# Nanobody edits at a surface of holo-[acyl-carrier-protein] synthase

The target is holo-[acyl-carrier-protein] synthase from Planctomycetota: MATLGIGTTIVECVRIANMIDRHGEQFLLRVYTGSEIDRCVESAQASQMFASRWAAKEATLKAMNCYRQQIMWTDIEVVVDRATGPSISLYGRAQQWAEMHGIETLHVSLAACRTHATAYVVATDED

The starting binder is a nanobody (VHH): QVQLQESGGGLVQAGGSLRLSCAASGRTDSIFLMGWYRQAPGKERELVATINNRGYTYYADSVRGRFTIARDNAKNTVYLQMNSLNPEDTAVYYCNASEQGFGPEDFYDYWGQGTQVTVSS

The two are predicted to dock like this:
Amino acid sequence: MATLGIGTTIVECVRIANMIDRHGEQFLLRVYTGSEIDRCVESAQASQMFASRWAAKEATLKAMNCYRQQIMWTDIEVVVDRATGPSISLYGRAQQWAEMHGIETLHVSLAACRTHATAYVVATDED
Amino acid sequence: QVQLQESGGGLVQAGGSLRLSCAASGRTDSIFLMGWYRQAPGKERELVATINNRGYTYYADSVRGRFTIARDNAKNTVYLQMNSLNPEDTAVYYCNASEQGFGPEDFYDYWGQGTQVTVSS
Repeated sequence: MATLGIGTTIVECVRIANMIDRHGEQFLLRVYTGSEIDRCVESAQASQMFASRWAAKEATLKAMNCYRQQIMWTDIEVVVDRATGPSISLYGRAQQWAEMHGIETLHVSLAACRTHATAYVVATDED
Repeated sequence: QVQLQESGGGLVQAGGSLRLSCAASGRTDSIFLMGWYRQAPGKERELVATINNRGYTYYADSVRGRFTIARDNAKNTVYLQMNSLNPEDTAVYYCNASEQGFGPEDFYDYWGQGTQVTVSS
């Protein structure tokens, strides 16, 4: 197993909250999948949850070395399972990029507090 | 460069239906959001409906339940089925497509030329 890339992102929760306030559902539709929106919107900690998924998507782009490649953010899906933790699913051009570059697995860890969210992503060539 | 071609507008009696189509061509593989806006004379352009590349939809309150947006990704085409039309729906309808730019906050909007929808009483 080889590490092909690593990415980390820190984002202010208030920045994400401000984007949602300014642009409403148009912002959400541009960044998040329906499943992500459904999971986050009903939470008392919605700002933190949206921010953590933003951080994970950006960290994924960094780990895959495709941050500047016009990858649709809705093609990077963050799934957080209570028992097994966070995982990343890729679709569309993000998936094609990963396949082209031998990326088999994305490992992700998330953390957040009231003011900030962070994500750490490692791309590997094996499970 | 993305080009948008609208069709399906016209004159219809109140209570009638129309189906708008918008085909996207050019560099369409970065188009994450497509939709319809409308502008009545003397009013600002307003959002009608949008659909993203994953099929998630949004509708303005004034059209919810009457209009349906659908997207055919293989044809890069978005459709707006407009049912139970009333005179207040009279406007120029513009197709919109949003392309993902180089950062998550960078996106480029493309607009069609507009198609007139007129609902007579």

The site combines helices and loops. One stretch of the target runs from Arg15 to Asp38, another from Arg68 to Asp75, and Trp54, Glu58 and Tyr91 complete a surface of mixed charged and nonpolar character.

All structures and outcomes here are predictions from a structural model, plausible but not confirmed by measurement. Each step edits the parent, the best design so far. Numbering is sequential along each chain and follows no antibody scheme. Edited residues belong to the binder, whose binding loops are CDR1, CDR2 and CDR3.

## 1. Positions 32, 52, 105 and 107

The edits are Phe32 to Gln, Asn52 to Arg, Glu105 to Asp and Phe107 to Asp, and computed binding goes down. They span all three loops and replace two aromatic rings with polar groups. Neither the starting design nor the variant has a reliable placement on the target, so contacts cannot explain the difference. The starting design remains the parent.

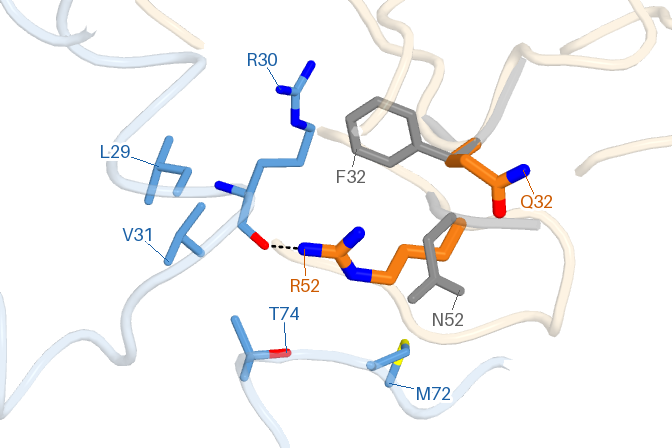
Asn52 to Arg and Phe32 to Gln are overlaid near target Leu29, Arg30 and Met72, with old side chains gray, new ones orange and target residues blue. The close-ups each come from a single predicted structure, whose polar contacts are dashed; a bond that most other predictions lack is treated as absent in the text.

## 2. Positions 53, 56, 98 and 101

Asn53 to Ser and Tyr56 to Arg in CDR2, with Ser98 to Thr and Gly101 to Val in CDR3, are disfavored by the calculation. The binder's placement is still uncertain, leaving no structural explanation, and the edits are dropped.

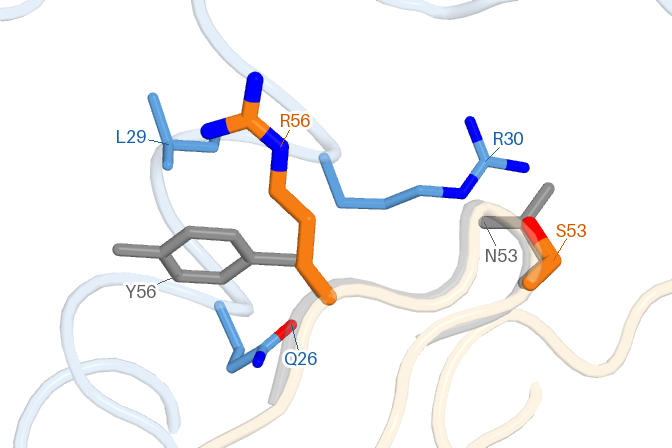
Tyr56 to Arg and Asn53 to Ser are overlaid near target Gln26, Leu29 and Arg30.

## 3. Positions 98, 102, 103 and 107

With Ser98 to Glu, Phe102 to Leu, Gly103 to Arg and Phe107 to Tyr, all in CDR3, predicted affinity rises sharply. The binder now takes a well-defined position. Its Glu98 forms a salt bridge with target Arg30, while its Tyr107 lies against that same arginine and hydrogen-bonds to it. Binder Leu102 rests on target Arg68. Binder Arg103 pairs with target Glu58, although it also comes near the like charge of target Arg15.

The two complementary charge pairs plausibly anchor the loop, but this step alone cannot divide the credit. All four edits are carried forward.

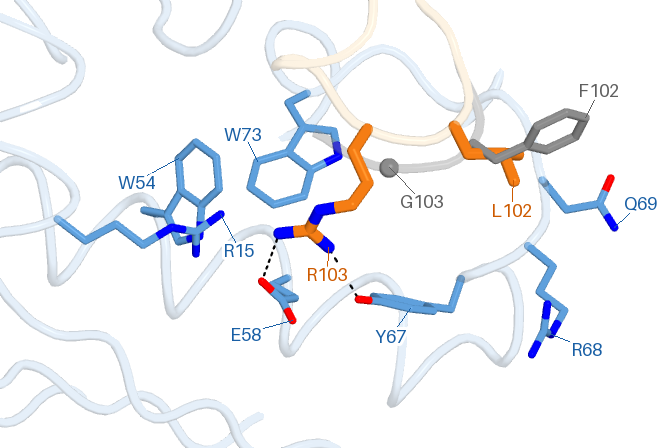
Phe102 to Leu and Gly103 to Arg appear with target Arg15, Trp54, Glu58 and Arg68.

## 4. Positions 33, 101 and 107

Leu33 to Lys, Gly101 to Ile and Tyr107 to Asp make predicted binding much weaker. In the parent, Leu33 of CDR1 sits against target Leu29 and Arg30, Tyr107 also holds that arginine, and Gly101 grazes target Gln70. The variant cannot be placed reliably. Lysine would bring a positive charge beside the target's arginine, and aspartate removes the ring that covers it, so either could contribute. The parent stays.

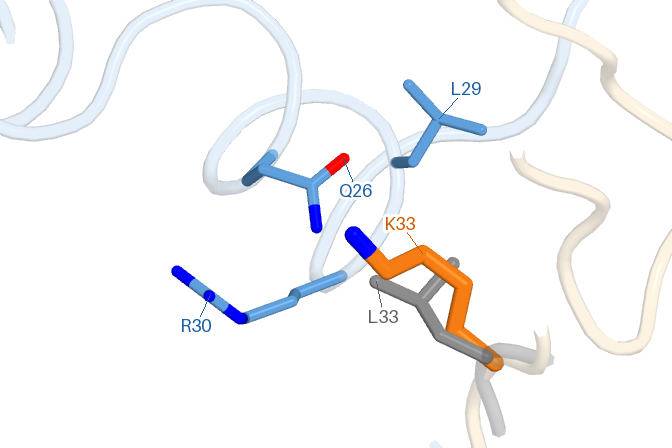
Leu33 to Lys is overlaid beside target Gln26, Leu29 and Arg30.

## 5. Positions 51, 98, 99 and 101

After Ile51 to Asp, Glu98 to Leu, Glu99 to Asn and Gly101 to Asn, computed binding goes down steeply. No clear binding arrangement remains. Leucine cannot keep the salt bridge from binder Glu98 to target Arg30. Binder Ile51 has no consistent target contact, but this position usually faces into the nanobody fold, where a charge could be disruptive. The other two positions only brush target Gln70 in the parent. None of the edits is kept.

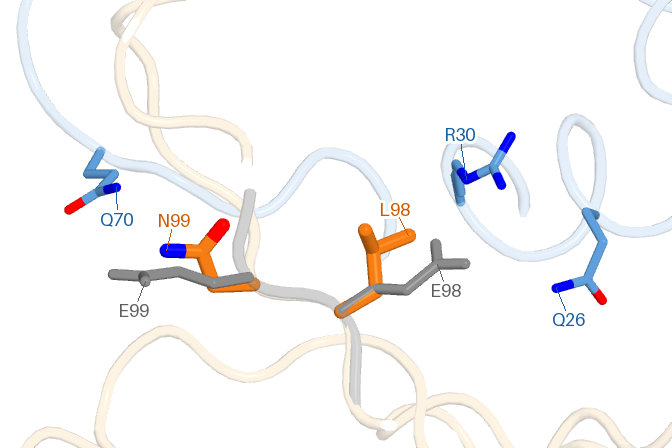
Glu98 to Leu and Glu99 to Asn are overlaid near target Gln26, Arg30 and Gln70.

## 6. Position 54

The single edit Arg54 to Ile in CDR2 is strongly disfavored by the calculation. The parent's arginine lies along target Thr74 and Tyr91, whereas the variant has no settled position. A shorter, branched, uncharged side chain probably lacks the reach and polarity suited to this patch. Arginine is retained.

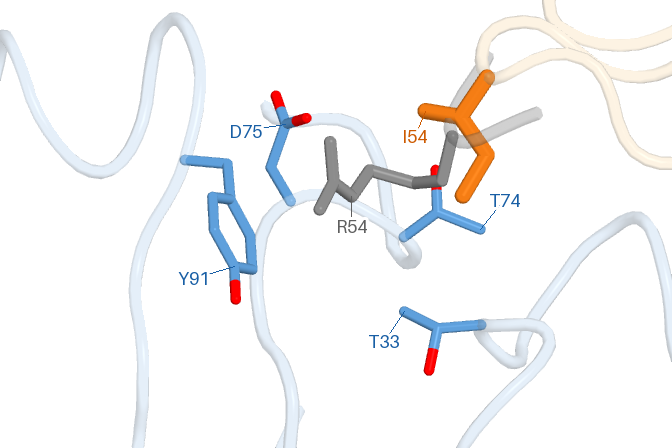
Arg54 to Ile appears with target Thr33, Thr74, Asp75 and Tyr91.

## 7. Positions 33, 98, 103 and 104

Leu33 to Lys, Glu98 to Gln, Arg103 to Met and Pro104 to Asp are combined, and predicted affinity falls a long way. The binder's placement becomes uncertain. The edits remove the charges that pair with target Arg30 and Glu58. They also put charges at two packing positions, including Pro104, which in the parent nestles against target Val31, Trp54 and Trp73. Any of these could be costly, and the parent is unchanged.

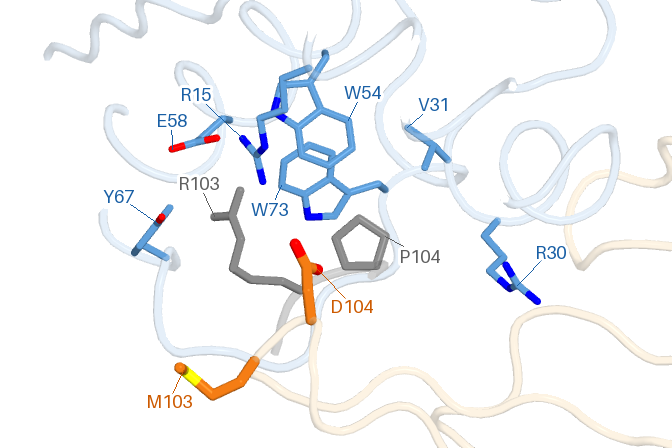
Pro104 to Asp and Arg103 to Met are overlaid near target Val31, Trp54, Glu58 and Trp73.

## 8. Position 103

Arg103 to Gly restores the starting residue, and predicted binding is far weaker. The side chain that bridges to target Glu58 disappears, as does the defined binding arrangement. This isolates one edit from step 3: the other three do not suffice without the arginine. Its salt bridge probably outweighs any repulsion from target Arg15, although glycine may also loosen the loop. Binder Arg103 stays.

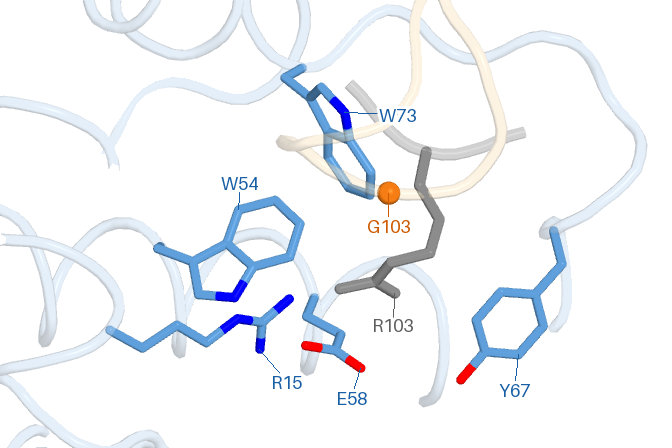
Arg103 to Gly appears with target Arg15, Trp54, Glu58, Tyr67 and Trp73.

## 9. Position 52

With Asn52 to Gln alone, computed binding goes up by a large margin. Asparagine at this CDR2 position touches target Leu29 and hydrogen-bonds to its backbone. Glutamine, one methylene longer, keeps both interactions and also reaches the backbone of target Tyr32.

Nearby contacts shift as well. Binder Thr50 now packs against target Leu29, and binder Arg54 trades its packing on target Thr74 for a hydrogen bond to that residue's backbone and a salt bridge with target Asp75. A hydrogen bond from binder Ser30 to target Gln70 is lost. The longer amide appears to seat the whole of CDR2 better, and this variant becomes the parent.

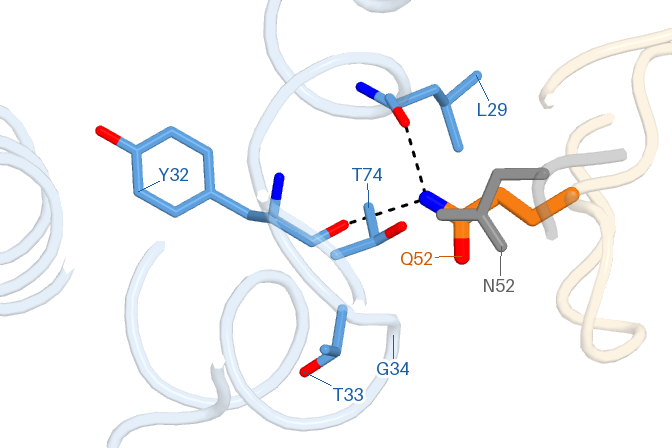
Asn52 to Gln appears with target Leu29, Tyr32, Thr33, Gly34 and Thr74.

## 10. Position 30

Ser30 to Gly in CDR1 leaves predicted affinity about level. Serine only skims target Gln70 and Met72, and glycine keeps a faint contact with the methionine. The serine side chain seems to contribute little here. The edit is not adopted.

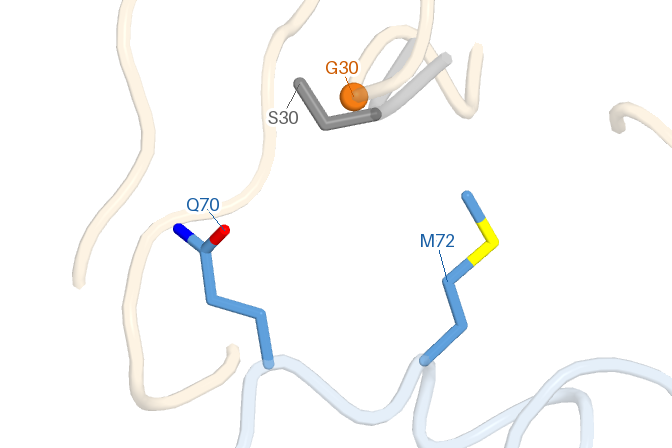
Ser30 to Gly appears beside target Gln70 and Met72.

## 11. Positions 31, 50, 98 and 104

Ile31 to Phe, Thr50 to Leu, Glu98 to Ser and Pro104 to Ser leave computed binding essentially unchanged. Binder positions 50 and 98 lose hydrogen bonds to target Gln26, and position 31 loses a marginal contact with target Met72. Ser98 cannot form the salt bridge to target Arg30, but binder Asp109 takes it over. Ser104 gives up packing against target Val31 and Trp54 while gaining hydrogen bonds to target Trp73.

Elsewhere, binder Gln100 loses its hydrogen bonds to target Gln70 and Ile71, and binder Arg103 is no longer close to target Arg15. Gains and losses apparently cancel, and the parent stays.

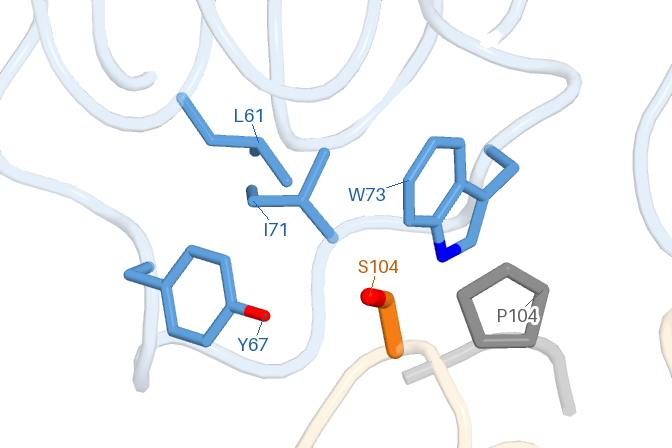
Pro104 to Ser is overlaid near target Leu61, Tyr67, Ile71 and Trp73.

## 12. Positions 30, 54 and 101

Ser30 to Tyr, Arg54 to Trp and Gly101 to His are heavily disfavored by the calculation. Tyr30 gains packing against target Gln70 and Arg93, while His101 remains marginal. Binder Trp54 lies against target Asp75 and Tyr91 but lacks the arginine's salt bridge and its hydrogen bond to the backbone of target Thr74. Taken with step 6, this suggests that nonpolar bulk cannot replace that arginine, though the other edits may share the cost. All three are discarded.

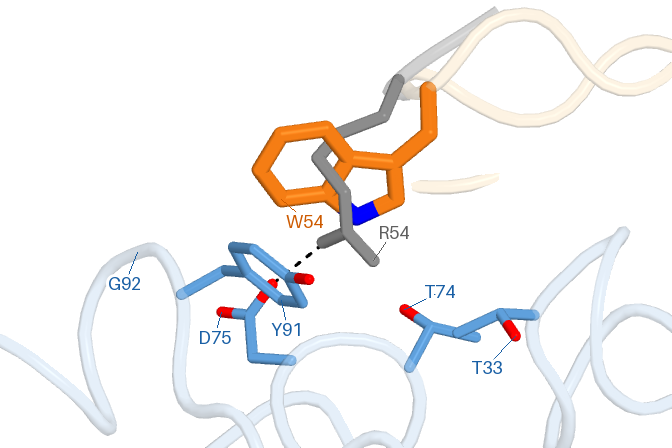
Arg54 to Trp appears with target Thr33, Thr74, Asp75 and Tyr91.

## 13. Positions 30, 32 and 99

With Ser30 to Gly, Phe32 to Ala and Glu99 to Leu, predicted binding is stronger. The parent's Phe32 rests on target Arg30 and Met72, whereas Ala32, like Gly30, only grazes the methionine. Position 99 loses its faint contact with target Gln70, and binder Tyr107 loses its hydrogen bond to target Arg30.

These contacts do not explain the gain. Ser30 to Gly was neutral alone, which points toward the other two edits or the combination. All three are carried forward.

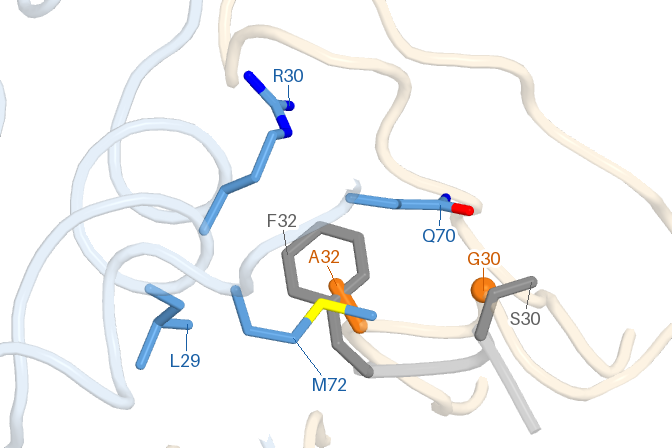
Phe32 to Ala and Ser30 to Gly appear with target Leu29, Arg30, Gln70 and Met72.

## 14. Positions 52, 54, 102 and 107

The edits are Gln52 to Ser, Arg54 to Leu, Leu102 to Gln and Tyr107 to Thr, and predicted affinity falls. Serine seems too short for the backbone of target Leu29 and Tyr32. Leu54 touches target Thr33 and Thr74 but cannot pair with target Asp75. Gln102 leaves target Arg68 and Gln69, while Thr107 still meets target Arg30.

Binder Thr50 and Tyr56 also lose their packing against target Leu29, and the tyrosine its hydrogen bond to target Asp38. New contacts, including a hydrogen bond from binder Asn53 to target Thr74, apparently fail to compensate. The parent is kept.

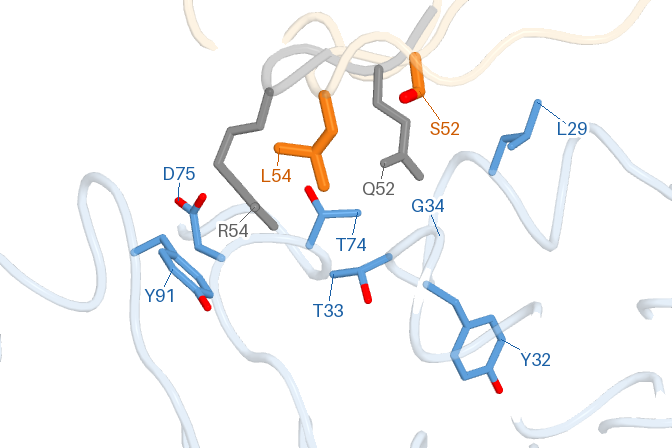
Arg54 to Leu and Gln52 to Ser appear with target Leu29, Tyr32, Thr74 and Asp75.

## 15. Positions 52, 58, 101 and 104

Gln52 to Asp, Tyr58 to Lys, Gly101 to Ser and Pro104 to Gln send computed binding sharply down. The variant has no dependable placement. Unlike glutamine, a charged aspartate side chain cannot donate hydrogen bonds to backbone carbonyls. Lysine removes the ring that lies on target Glu25 and Leu29, and Gln104 may be too long for the space by target Trp54 and Trp73. These possible causes are not separated, and the edits are dropped.

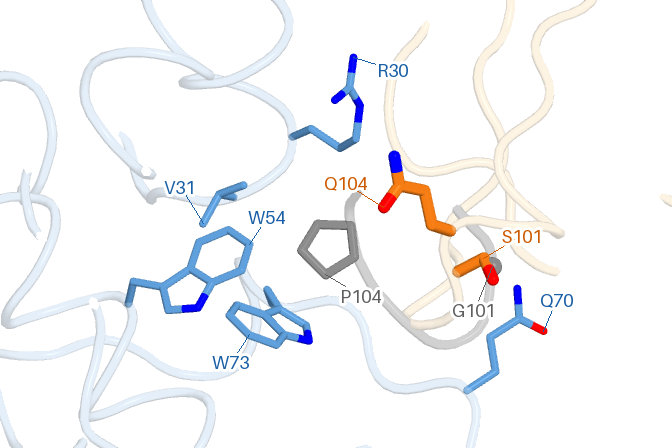
Pro104 to Gln and Gly101 to Ser are overlaid near target Val31, Trp54, Gln70 and Trp73.

## 16. Positions 33, 98 and 107

After Leu33 to Ile, Glu98 to Leu and Tyr107 to Asn, predicted binding is much weaker. Ile33 keeps the packing against target Leu29 and Arg30. Leu98 touches that arginine but loses both the salt bridge and the hydrogen bond to target Gln26, and Asn107 hardly reaches the arginine. Binder Thr50 also loses its hold on target Gln26 and Leu29. Unlike in step 11, no replacement salt bridge appears, which may account for part of the loss. The parent stays.

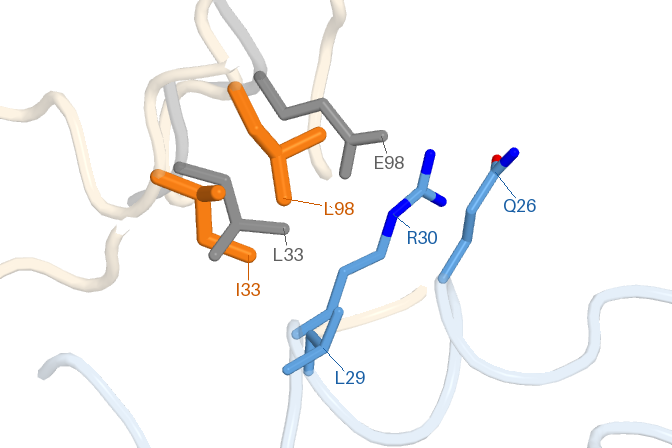
Leu33 to Ile and Glu98 to Leu appear with target Gln26, Leu29 and Arg30.

## The resulting design

The best design comes from step 13: QVQLQESGGGLVQAGGSLRLSCAASGRTDGIALMGWYRQAPGKERELVATIQNRGYTYYADSVRGRFTIARDNAKNTVYLQMNSLNPEDTAVYYCNAELQGLRPEDYYDYWGQGTQVTVSS

It carries Ser30 to Gly, Phe32 to Ala, Asn52 to Gln, Ser98 to Glu, Glu99 to Leu, Phe102 to Leu, Gly103 to Arg and Phe107 to Tyr. Its predicted binding is far stronger than that of the starting design, and its modelled interface is well defined.

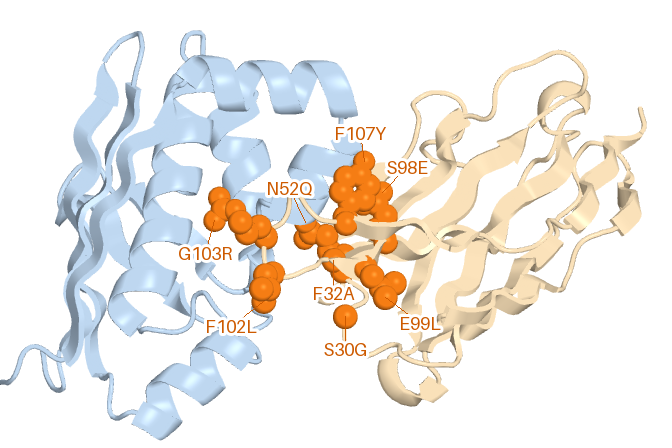
The whole complex is shown with the target pale blue, the binder pale orange and side chains that differ from the start as orange spheres.

## What the target wants from a binder

The predictions most clearly favor three long polar side chains, each tested by a single edit. Binder Arg103 pairs with target Glu58, binder Gln52 reaches the backbone of target Leu29 and Tyr32, and binder Arg54 engages target Thr74, Asp75 and Tyr91.

Combined edits suggest that target Arg30 wants an acidic partner, from binder Glu98 or alternatively Asp109, with binder Leu33 and Tyr107 packed around it. Binder Thr50, Tyr56 and Tyr58 cover target Leu29, and binder Glu105 pairs with target Arg15. A compact residue appears to suit position 104, with proline fitting against the target's tryptophans and serine tolerated in one combination.

The predictions disfavor stripping the charge from either binder arginine or shortening Gln52. Less certainly, they argue against lysine at position 33 and against leaving target Arg30 unpaired. Small residues suffice at binder positions 30 and 32, where extra contact need not mean stronger predicted binding.